# An antibody Fv against a Microbacterium DUF488 domain-containing protein

Target sequence: MIGIGYEGLSGDQLVASLKAEGIEVLVDVRLTPLSRKPGLSKRALSAALTAAGIRYVHDRRLGNPKENRSAYADAASEDGVAARARYRELISGGEGADAVRELAALAEEHAVAVLCFEADQTHCHREQVIAAVKEVVTSVLV

Starting Fv, numbered sequentially along each chain: VH: QVQLVQSGAEVKKPGSSVKVSCKASGGDFKRLRISWVRQAPGQGLEWMGGIALNLDVTNYAQKFQGRVTITADESSAYMELSSLRSEDTAVYYCATAEGKEYRGTFEYWGQGTLVTVSS VL: DIQMTQSPSTLSASVGDRVTITCRASQNISDYLAWYQQKPGKAPNLLIYKASNLHTGVPSRFSGSGSGTEFTLTISSLQPDDLATYYCQQYYRGSTFGQGTKVEVK

Predicted structure:
Amino acid sequence: MIGIGYEGLSGDQLVASLKAEGIEVLVDVRLTPLSRKPGLSKRALSAALTAAGIRYVHDRRLGNPKENRSAYADAASEDGVAARARYRELISGGEGADAVRELAALAEEHAVAVLCFEADQTHCHREQVIAAVKEVVTSVLV
Amino acid sequence: QVQLVQSGAEVKKPGSSVKVSCKASGGDFKRLRISWVRQAPGQGLEWMGGIALNLDVTNYAQKFQGRVTITADESSAYMELSSLRSEDTAVYYCATAEGKEYRGTFEYWGQGTLVTVSS
Amino acid sequence: DIQMTQSPSTLSASVGDRVTITCRASQNISDYLAWYQQKPGKAPNLLIYKASNLHTGVPSRFSGSGSGTEFTLTISSLQPDDLATYYCQQYYRGSTFGQGTKVEVK
């Protein structure tokens, strides 16, 4: 399972990167999969991935609320630490926890990439999604 | 069908480390879980740990935590055991299963690798 | 770790006998229990998975039963080829083997 950000990429470049990595399923964890870039909205991205033989899944249960995003730019700041703690709590229970378990099951069967905007994974909630999935699998792994 | 082929027998001194390889073929390697199981002479089977290749996550038996490291590349898994003692003399197996139904069992086994630890 | 206790440790029986081996888990493992046969100098072979499902190619004289904490492997009519050591494995959380049951033919 890998993370990928579309910052600095066109839709075509994103699809090419996913093909180069052998990705079978792209899981979009943007709360609102809208983009001003051509080819990076939910509908356009889904169509391009389908044409490339890659399955597209959008899971808003794993989205980061808009008000919680800007603090991710500085991981070391008090606001950055607090924002990450809020998101961790959000995906630790309820629908978020269900989404993490479903993603873990999917990643055991397929080559999965987790998508959000930021090129730097340390500036995006996708790093925490990936970590949560790995924790679920590790606890029972044989 | 999955086939597992292990590296050859090794003789090691106490305090050293050993790294055993396990090459998989004939299946979808990325979807496999590879476990390592050892058996000392005349003794039972001992699960040491395993790796989920799609996620690159590991789990270790408590007894081996801190001494064992399991890794993988595109077609092989590796088990490294450090700070070897004479009681680590054993045959080391890699094992896996193919498909969701058998996951967690050991449907396919490597041929085993004898590691002898002697001073 | 989940402990697996297997009994008996050694079993001596005649060809044609019904043989029963038991395995107990220290906590509920549902049906995540497998049985293996191992002959001297060889890797183990899978016999039973998910407590009661016969692996492909295993003779029908082998059967498994149980769930939760108590499990049995039964050989309905012991054959000379069944001389081996038998292990149970839990795979509910990590993995643990029972200590083994050596079956000797009289």

All structures and binding outcomes here came from computed predictions of the interface, and none was measured.

## Around the target's Glu109

Round 1 combined VH R31N with VL S95D. VH Arg31 had formed a salt bridge with the target's Glu24 and lain against Glu109, hydrogen-bonding to its backbone, while VL Ser95 rested on the target's Val142. Predicted binding was much weaker, and the starting design remained the current lead. The variant could not be placed reliably on the target. Removing a positive charge beside glutamates and adding a negative one beside a valine could each have hurt.

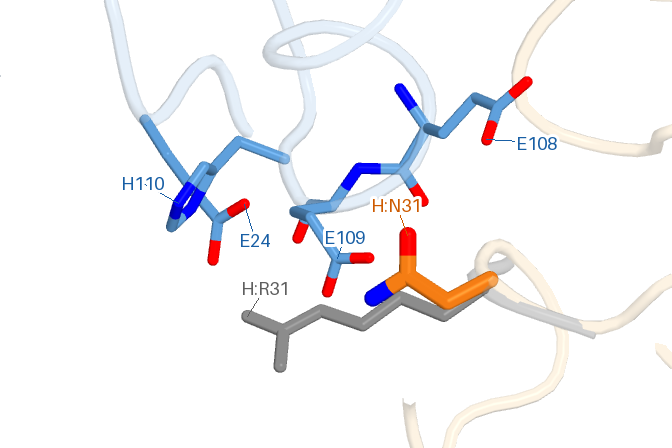
VH R31N, overlaid on the starting pose near the target's Glu24, Glu108, Glu109 and His110, with the old side chain gray, the new one orange and target residues blue. Only one of the repeated predictions is pictured each time, with dashes for its possible hydrogen bonds; some don't hold up in repeat predictions, and the text doesn't count them.

Round 2 brought VH N54R and VH T105S. VH Asn54 had hydrogen-bonded to the backbone of the target's Met1 and Ala107, and VH Thr105 had no steady contact. The modelled interaction got much stronger, and the variant became the current lead. VH Arg54 lay along the target's Glu108, Glu109 and His110, with a hydrogen bond to the Glu108 backbone. VH Arg31 traded its Glu24 salt bridge for one with Glu109, and VH Leu55 gained Glu108 and Val133. A long, positive side chain plausibly suited this acidic helix end. VH Ser105 stayed off the target, though an indirect contribution could not be excluded.

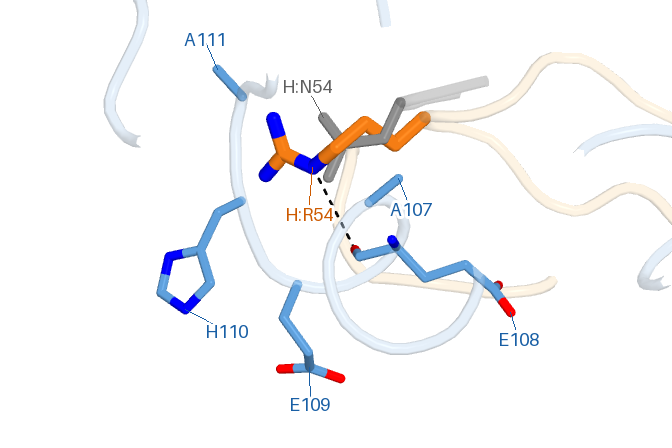
VH N54R beside the target's Ala107, Glu108, Glu109, His110 and Ala111.

## The target's C-terminal helix and tail

In round 3 the substitutions were VH S35G and VH N59L. VH Ser35 had only brushed the target's Val142, whereas VH Asn59 lay against Leu141 and hydrogen-bonded to its backbone. The predicted effect was strongly negative, so neither was kept. VH Leu59 merely grazed Thr138, VH Gly35 made no steady contact, and Val142 slipped away from VH Trp47, VH Phe106 and VL Tyr91. A leucine side chain cannot hydrogen-bond, which may have loosened the tail.

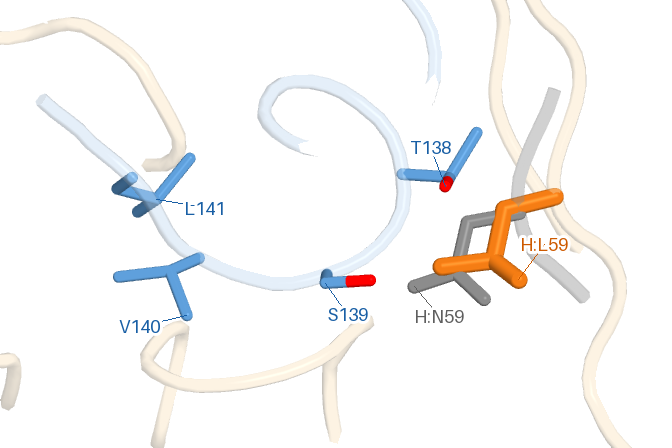
VH N59L with the target's Thr138, Ser139, Val140 and Leu141.

VH V57H and VH F106N followed in round 4. VH Val57 had sat against the target's Lys134 and Val137, and VH Phe106 against Val142. The pair was predicted to weaken binding sharply and was dropped. No dependable pose emerged, but both substitutions put polar groups where nonpolar contacts had been, a possible cause.

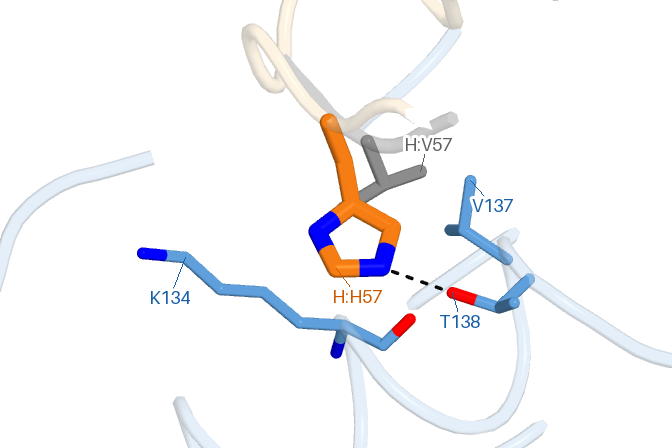
VH V57H near the target's Lys134, Val137 and Thr138.

## The VH arginines and CDR-H2

Round 5 made VH R31Q, R33N, L55Y and R103S together. The three arginines had supplied salt bridges to the target's Glu108 and Glu109, with VH Arg33 also touching Leu141. VH Leu55 had nestled among Met1, Ala107, Glu108, Val133 and Val137. Predicted binding became far weaker, leaving the current lead in place, and the arrangement of the complex was uncertain. Losing so much complementary charge was a likely reason, although the bulkier tyrosine might also have fitted poorly.

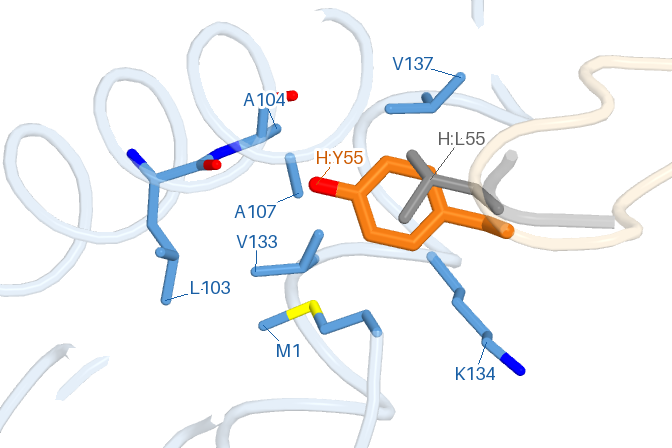
VH L55Y, superimposed on the earlier design's pose, among the target's Met1, Leu103, Ala104, Ala107, Val133, Lys134 and Val137.

Round 6 paired VH A52M with VH R103H. VH Ala52 had touched the target's Leu141, and VH Arg103 had formed salt bridges with Glu108 and Glu109. The modelled interaction got weaker, and the variant was set aside. VH Met52 reached Glu108 and Val137 as well as Leu141, but VH His103 only skimmed Glu109. VH Arg31 also lost its close fit against Glu109, and VH Leu55 lost Glu108 and Val133. The methionine's extra contacts apparently did not make up for the missing salt bridges, or it may itself have displaced its neighbors.

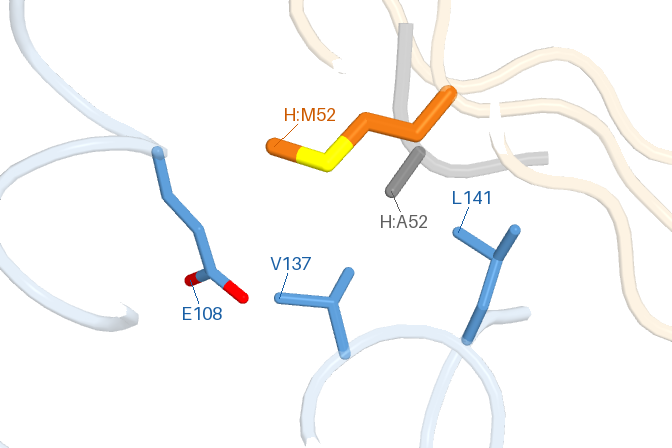
VH A52M with the target's Glu108, Val137 and Leu141.

For round 7, VH R31H came with VL Y91W. VH Arg31 had lain against the target's Glu109 in a salt bridge, and VL Tyr91 had contacted Val142. These substitutions were predicted to diminish binding greatly and were not carried forward. VH His31 made just a hydrogen bond to the Glu109 backbone, while VL Trp91 still met Val142. Elsewhere, VH Leu55 lost Val133 and VL Arg93 lost a hydrogen bond to the Ser139 backbone. Histidine, shorter and mostly neutral, again looked a poor stand-in for arginine, though the tryptophan could have shared the blame.

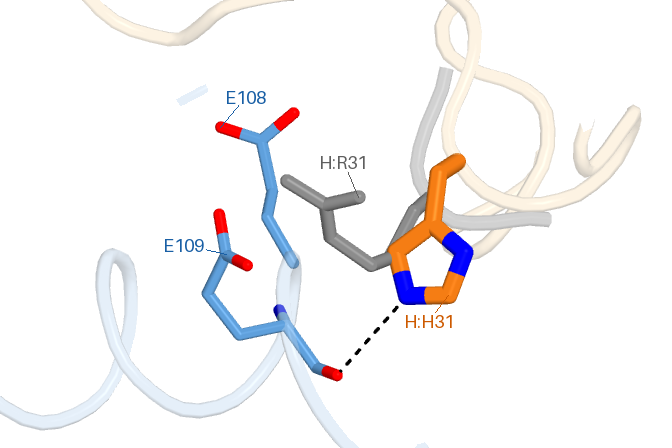
VH R31H beside the target's Glu108 and Glu109.

Round 8 tried VH R31Y and VH R54I, replacing the arginine paired with the target's Glu109 and the one lying along Glu108, Glu109 and His110. The predicted effect was heavily negative, and the current lead stood. With no trustworthy pose, new contacts could not be read. Neither replacement carries a positive charge, which probably mattered on this acidic surface.

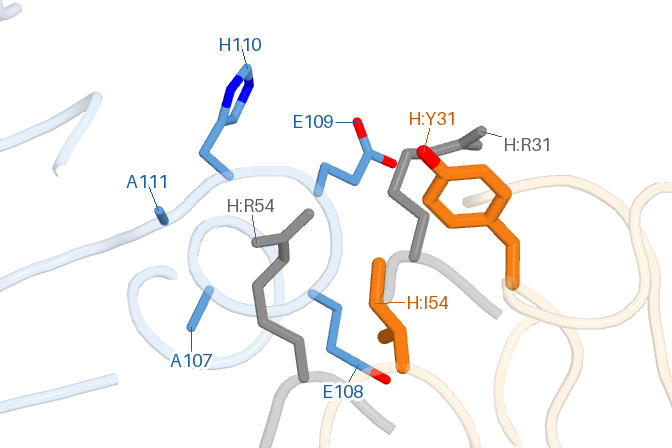
VH R54I and VH R31Y by the target's Ala107, Glu108, Glu109, His110 and Ala111.

Round 9 combined VH R31N, S35R, G50K and L55Y. VH Arg31 had held the target's Glu109, and VH Leu55 had filled the patch around Met1, Ala107 and Val137. VH Ser35 and VH Gly50 had lightly touched Val142 and Leu141, respectively. Predicted binding was much weaker, so all four were discarded. The binding geometry was unresolved. Long, charged side chains may have crowded the hydrophobic tail, but the substitutions at VH 31 and 55 had each appeared in unfavorable combinations before.

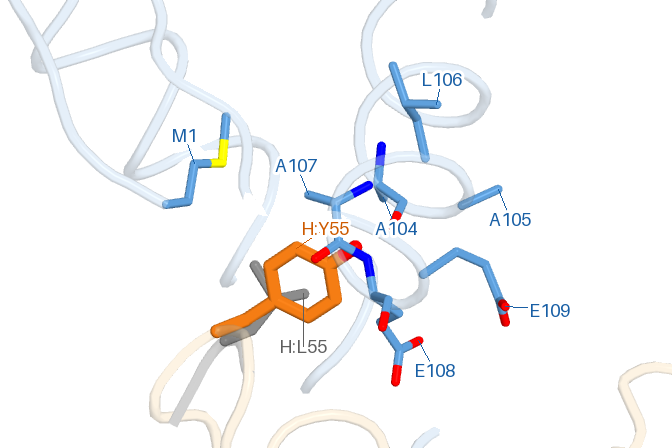
VH L55Y, laid onto the earlier design's pose, near the target's Met1 and the stretch from Ala104 to Glu109.

In round 10, VH A52D accompanied VH R54N. VH Ala52 had rested on the target's Leu141, and VH Arg54 had hydrogen-bonded to the Glu108 backbone while lying along Glu108 to His110. The modelled interaction got far weaker, and the pair was not retained. No reliable pose was found. Asparagine at VH 54 had allowed a defined complex in the starting design, so suspicion also fell on the aspartate, a negative charge near Leu141 and Glu108.

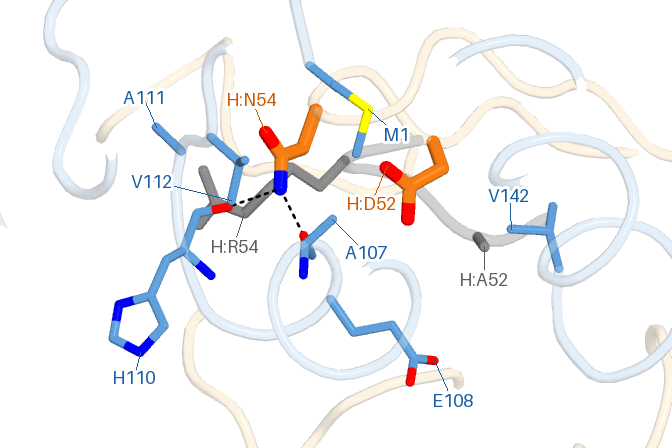
VH R54N and VH A52D with the target's Met1, Ala107, Glu108, His110, Ala111, Val112 and Val142.

## The CDR3 loops and neighboring CDR-H2

Round 11 introduced VH L53V, G99P and K100R, along with VL R93E. VH Leu53 and VH Gly99 had no steady contact, VH Lys100 had grazed the target's Glu109, and VL Arg93 had hydrogen-bonded to the Ser139 backbone. The set was predicted to strengthen binding and became the current lead. VH Arg100 formed a salt bridge with Glu109, and VH Arg54 added a hydrogen bond to that residue's backbone. VH Val53, VH Pro99 and VL Glu93 made no lasting contact, while VH Arg33 lost Leu141 and VH Leu55 lost Val133. A firmer hold on Glu109 may have outweighed these losses, and proline may have stiffened CDR-H3, but no substitution was isolated.

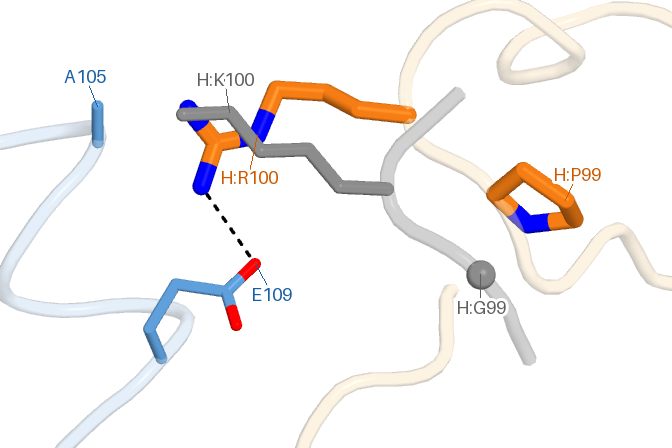
VH K100R and VH G99P near the target's Ala105 and Glu109.

Round 12 consisted of VH R54K and VL Y91A. VH Arg54 had been hydrogen-bonding to the backbone of the target's Glu108 and Glu109, and VL Tyr91 had lain against Val142. The pair was predicted to diminish binding substantially, leaving the current lead unchanged. VH Lys54 still ran along Glu108, Glu109 and His110, but without the hydrogen bonds, and VL Ala91 scarcely reached Val142. VH Arg103 lost its salt bridges, although VH Arg33 regained Leu141. This suggested that VH 54 needed arginine's guanidinium group beyond its charge, with the caveat that the tyrosine ring had gone too.

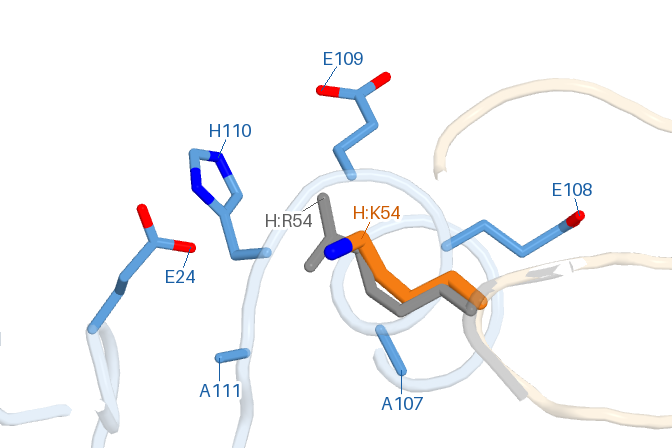
VH R54K with the target's Glu24 and the stretch from Ala107 to Ala111.

VL Y92N and VL G94K made up round 13. VL Tyr92 had no steady contact, and VL Gly94 had only brushed the target's Val142. The predicted effect was positive, and this variant took over as the current lead. VL Asn92 remained off the target and VL Lys94 still just skimmed Val142, so their own contacts did not explain the gain. VH Arg33 gained a hydrogen bond to the Val140 backbone and joined VH Trp47 against Leu141, while Val142 lost its packing with VH Phe106, VL Tyr91 and VL Ser95. A reshaped CDR-L3 may have let the tail settle differently.

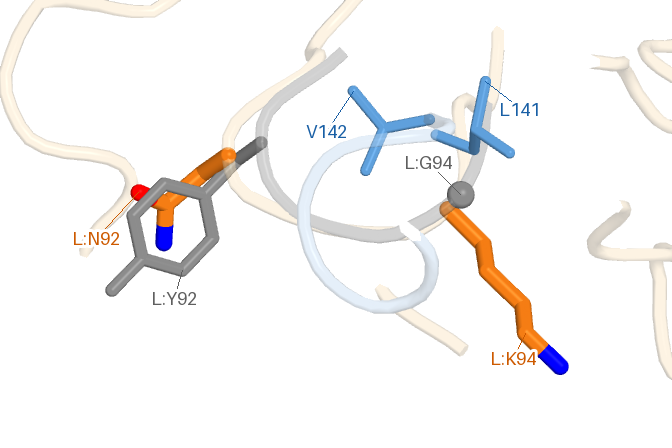
VL G94K and VL Y92N beside the target's Leu141 and Val142.

Round 14 combined VH A52N, V53L, R54N and R100P. VH Ala52 had touched the target's Leu141, VH Val53 had no steady partner, and VH Arg54 had bonded to the Glu108 and Glu109 backbone. VH Arg100 by then only grazed Glu109. Predicted binding was far weaker, and the substitutions were dropped. The complex had no well-defined pose. As in round 10, a polar residue at VH 52 coincided with the loss of VH Arg54, and the proline might also have distorted CDR-H3.

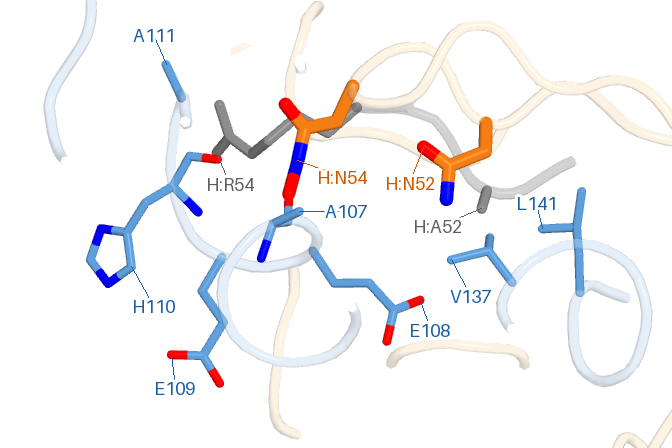
VH R54N and VH A52N with the target's Ala107 to Ala111, Val137 and Leu141.

## What the target wants from a binder

The best design was the one from round 13, with a confidently modelled interface and much stronger predicted binding than the start. It carried VH L53V, N54R, G99P, K100R and T105S, and VL Y92N, R93E and G94K.

Final sequences: VH: QVQLVQSGAEVKKPGSSVKVSCKASGGDFKRLRISWVRQAPGQGLEWMGGIAVRLDVTNYAQKFQGRVTITADESSAYMELSSLRSEDTAVYYCATAEPREYRGSFEYWGQGTLVTVSS VL: DIQMTQSPSTLSASVGDRVTITCRASQNISDYLAWYQQKPGKAPNLLIYKASNLHTGVPSRFSGSGSGTEFTLTISSLQPDDLATYYCQQYNEKSTFGQGTKVEVK

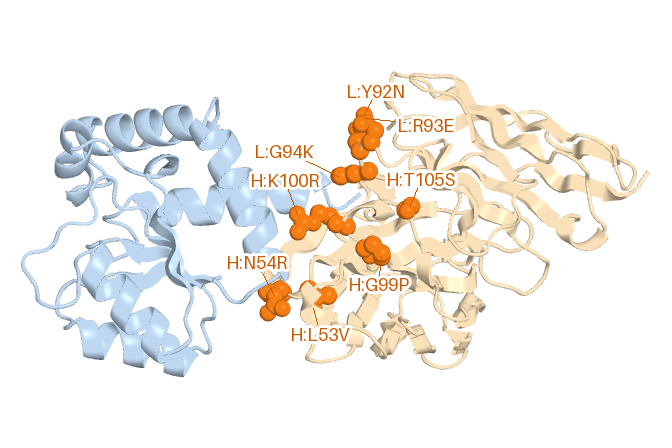
The whole final complex, with the target pale blue, the binder pale orange and side chains that differ from the start as orange spheres.

The predictions favored arginines around the target's Glu108 and Glu109. VH Arg31, Arg33 and Arg103 supplied salt bridges, and VH Arg54 bonded to the backbone at the helix end. Every variant that replaced any of these had weaker predicted binding, even with lysine or histidine, though always alongside other substitutions.

Next to that acidic patch, the predictions favored compact nonpolar side chains: VH Leu55 against the target's Met1, Ala107 and Val137, VH Val57 against Lys134, Val137 and Thr138, and VH Ala52 against Leu141. The target's tail took both nonpolar contact and backbone hydrogen bonds. VH Trp47 met Leu141 and Val142, VH Asn59 bonded to Thr138 and Leu141, VH Arg33 to Val140, and VL Ser95 to Val142.

The disfavored combinations stripped arginines from the acidic patch, put polar or bulkier residues at VH 52, 55 or 57, removed the amide at VH 59, or placed long, charged side chains at VH 35 and 50. On these predictions, a binder should keep that core intact and vary the CDR3 positions at its rim.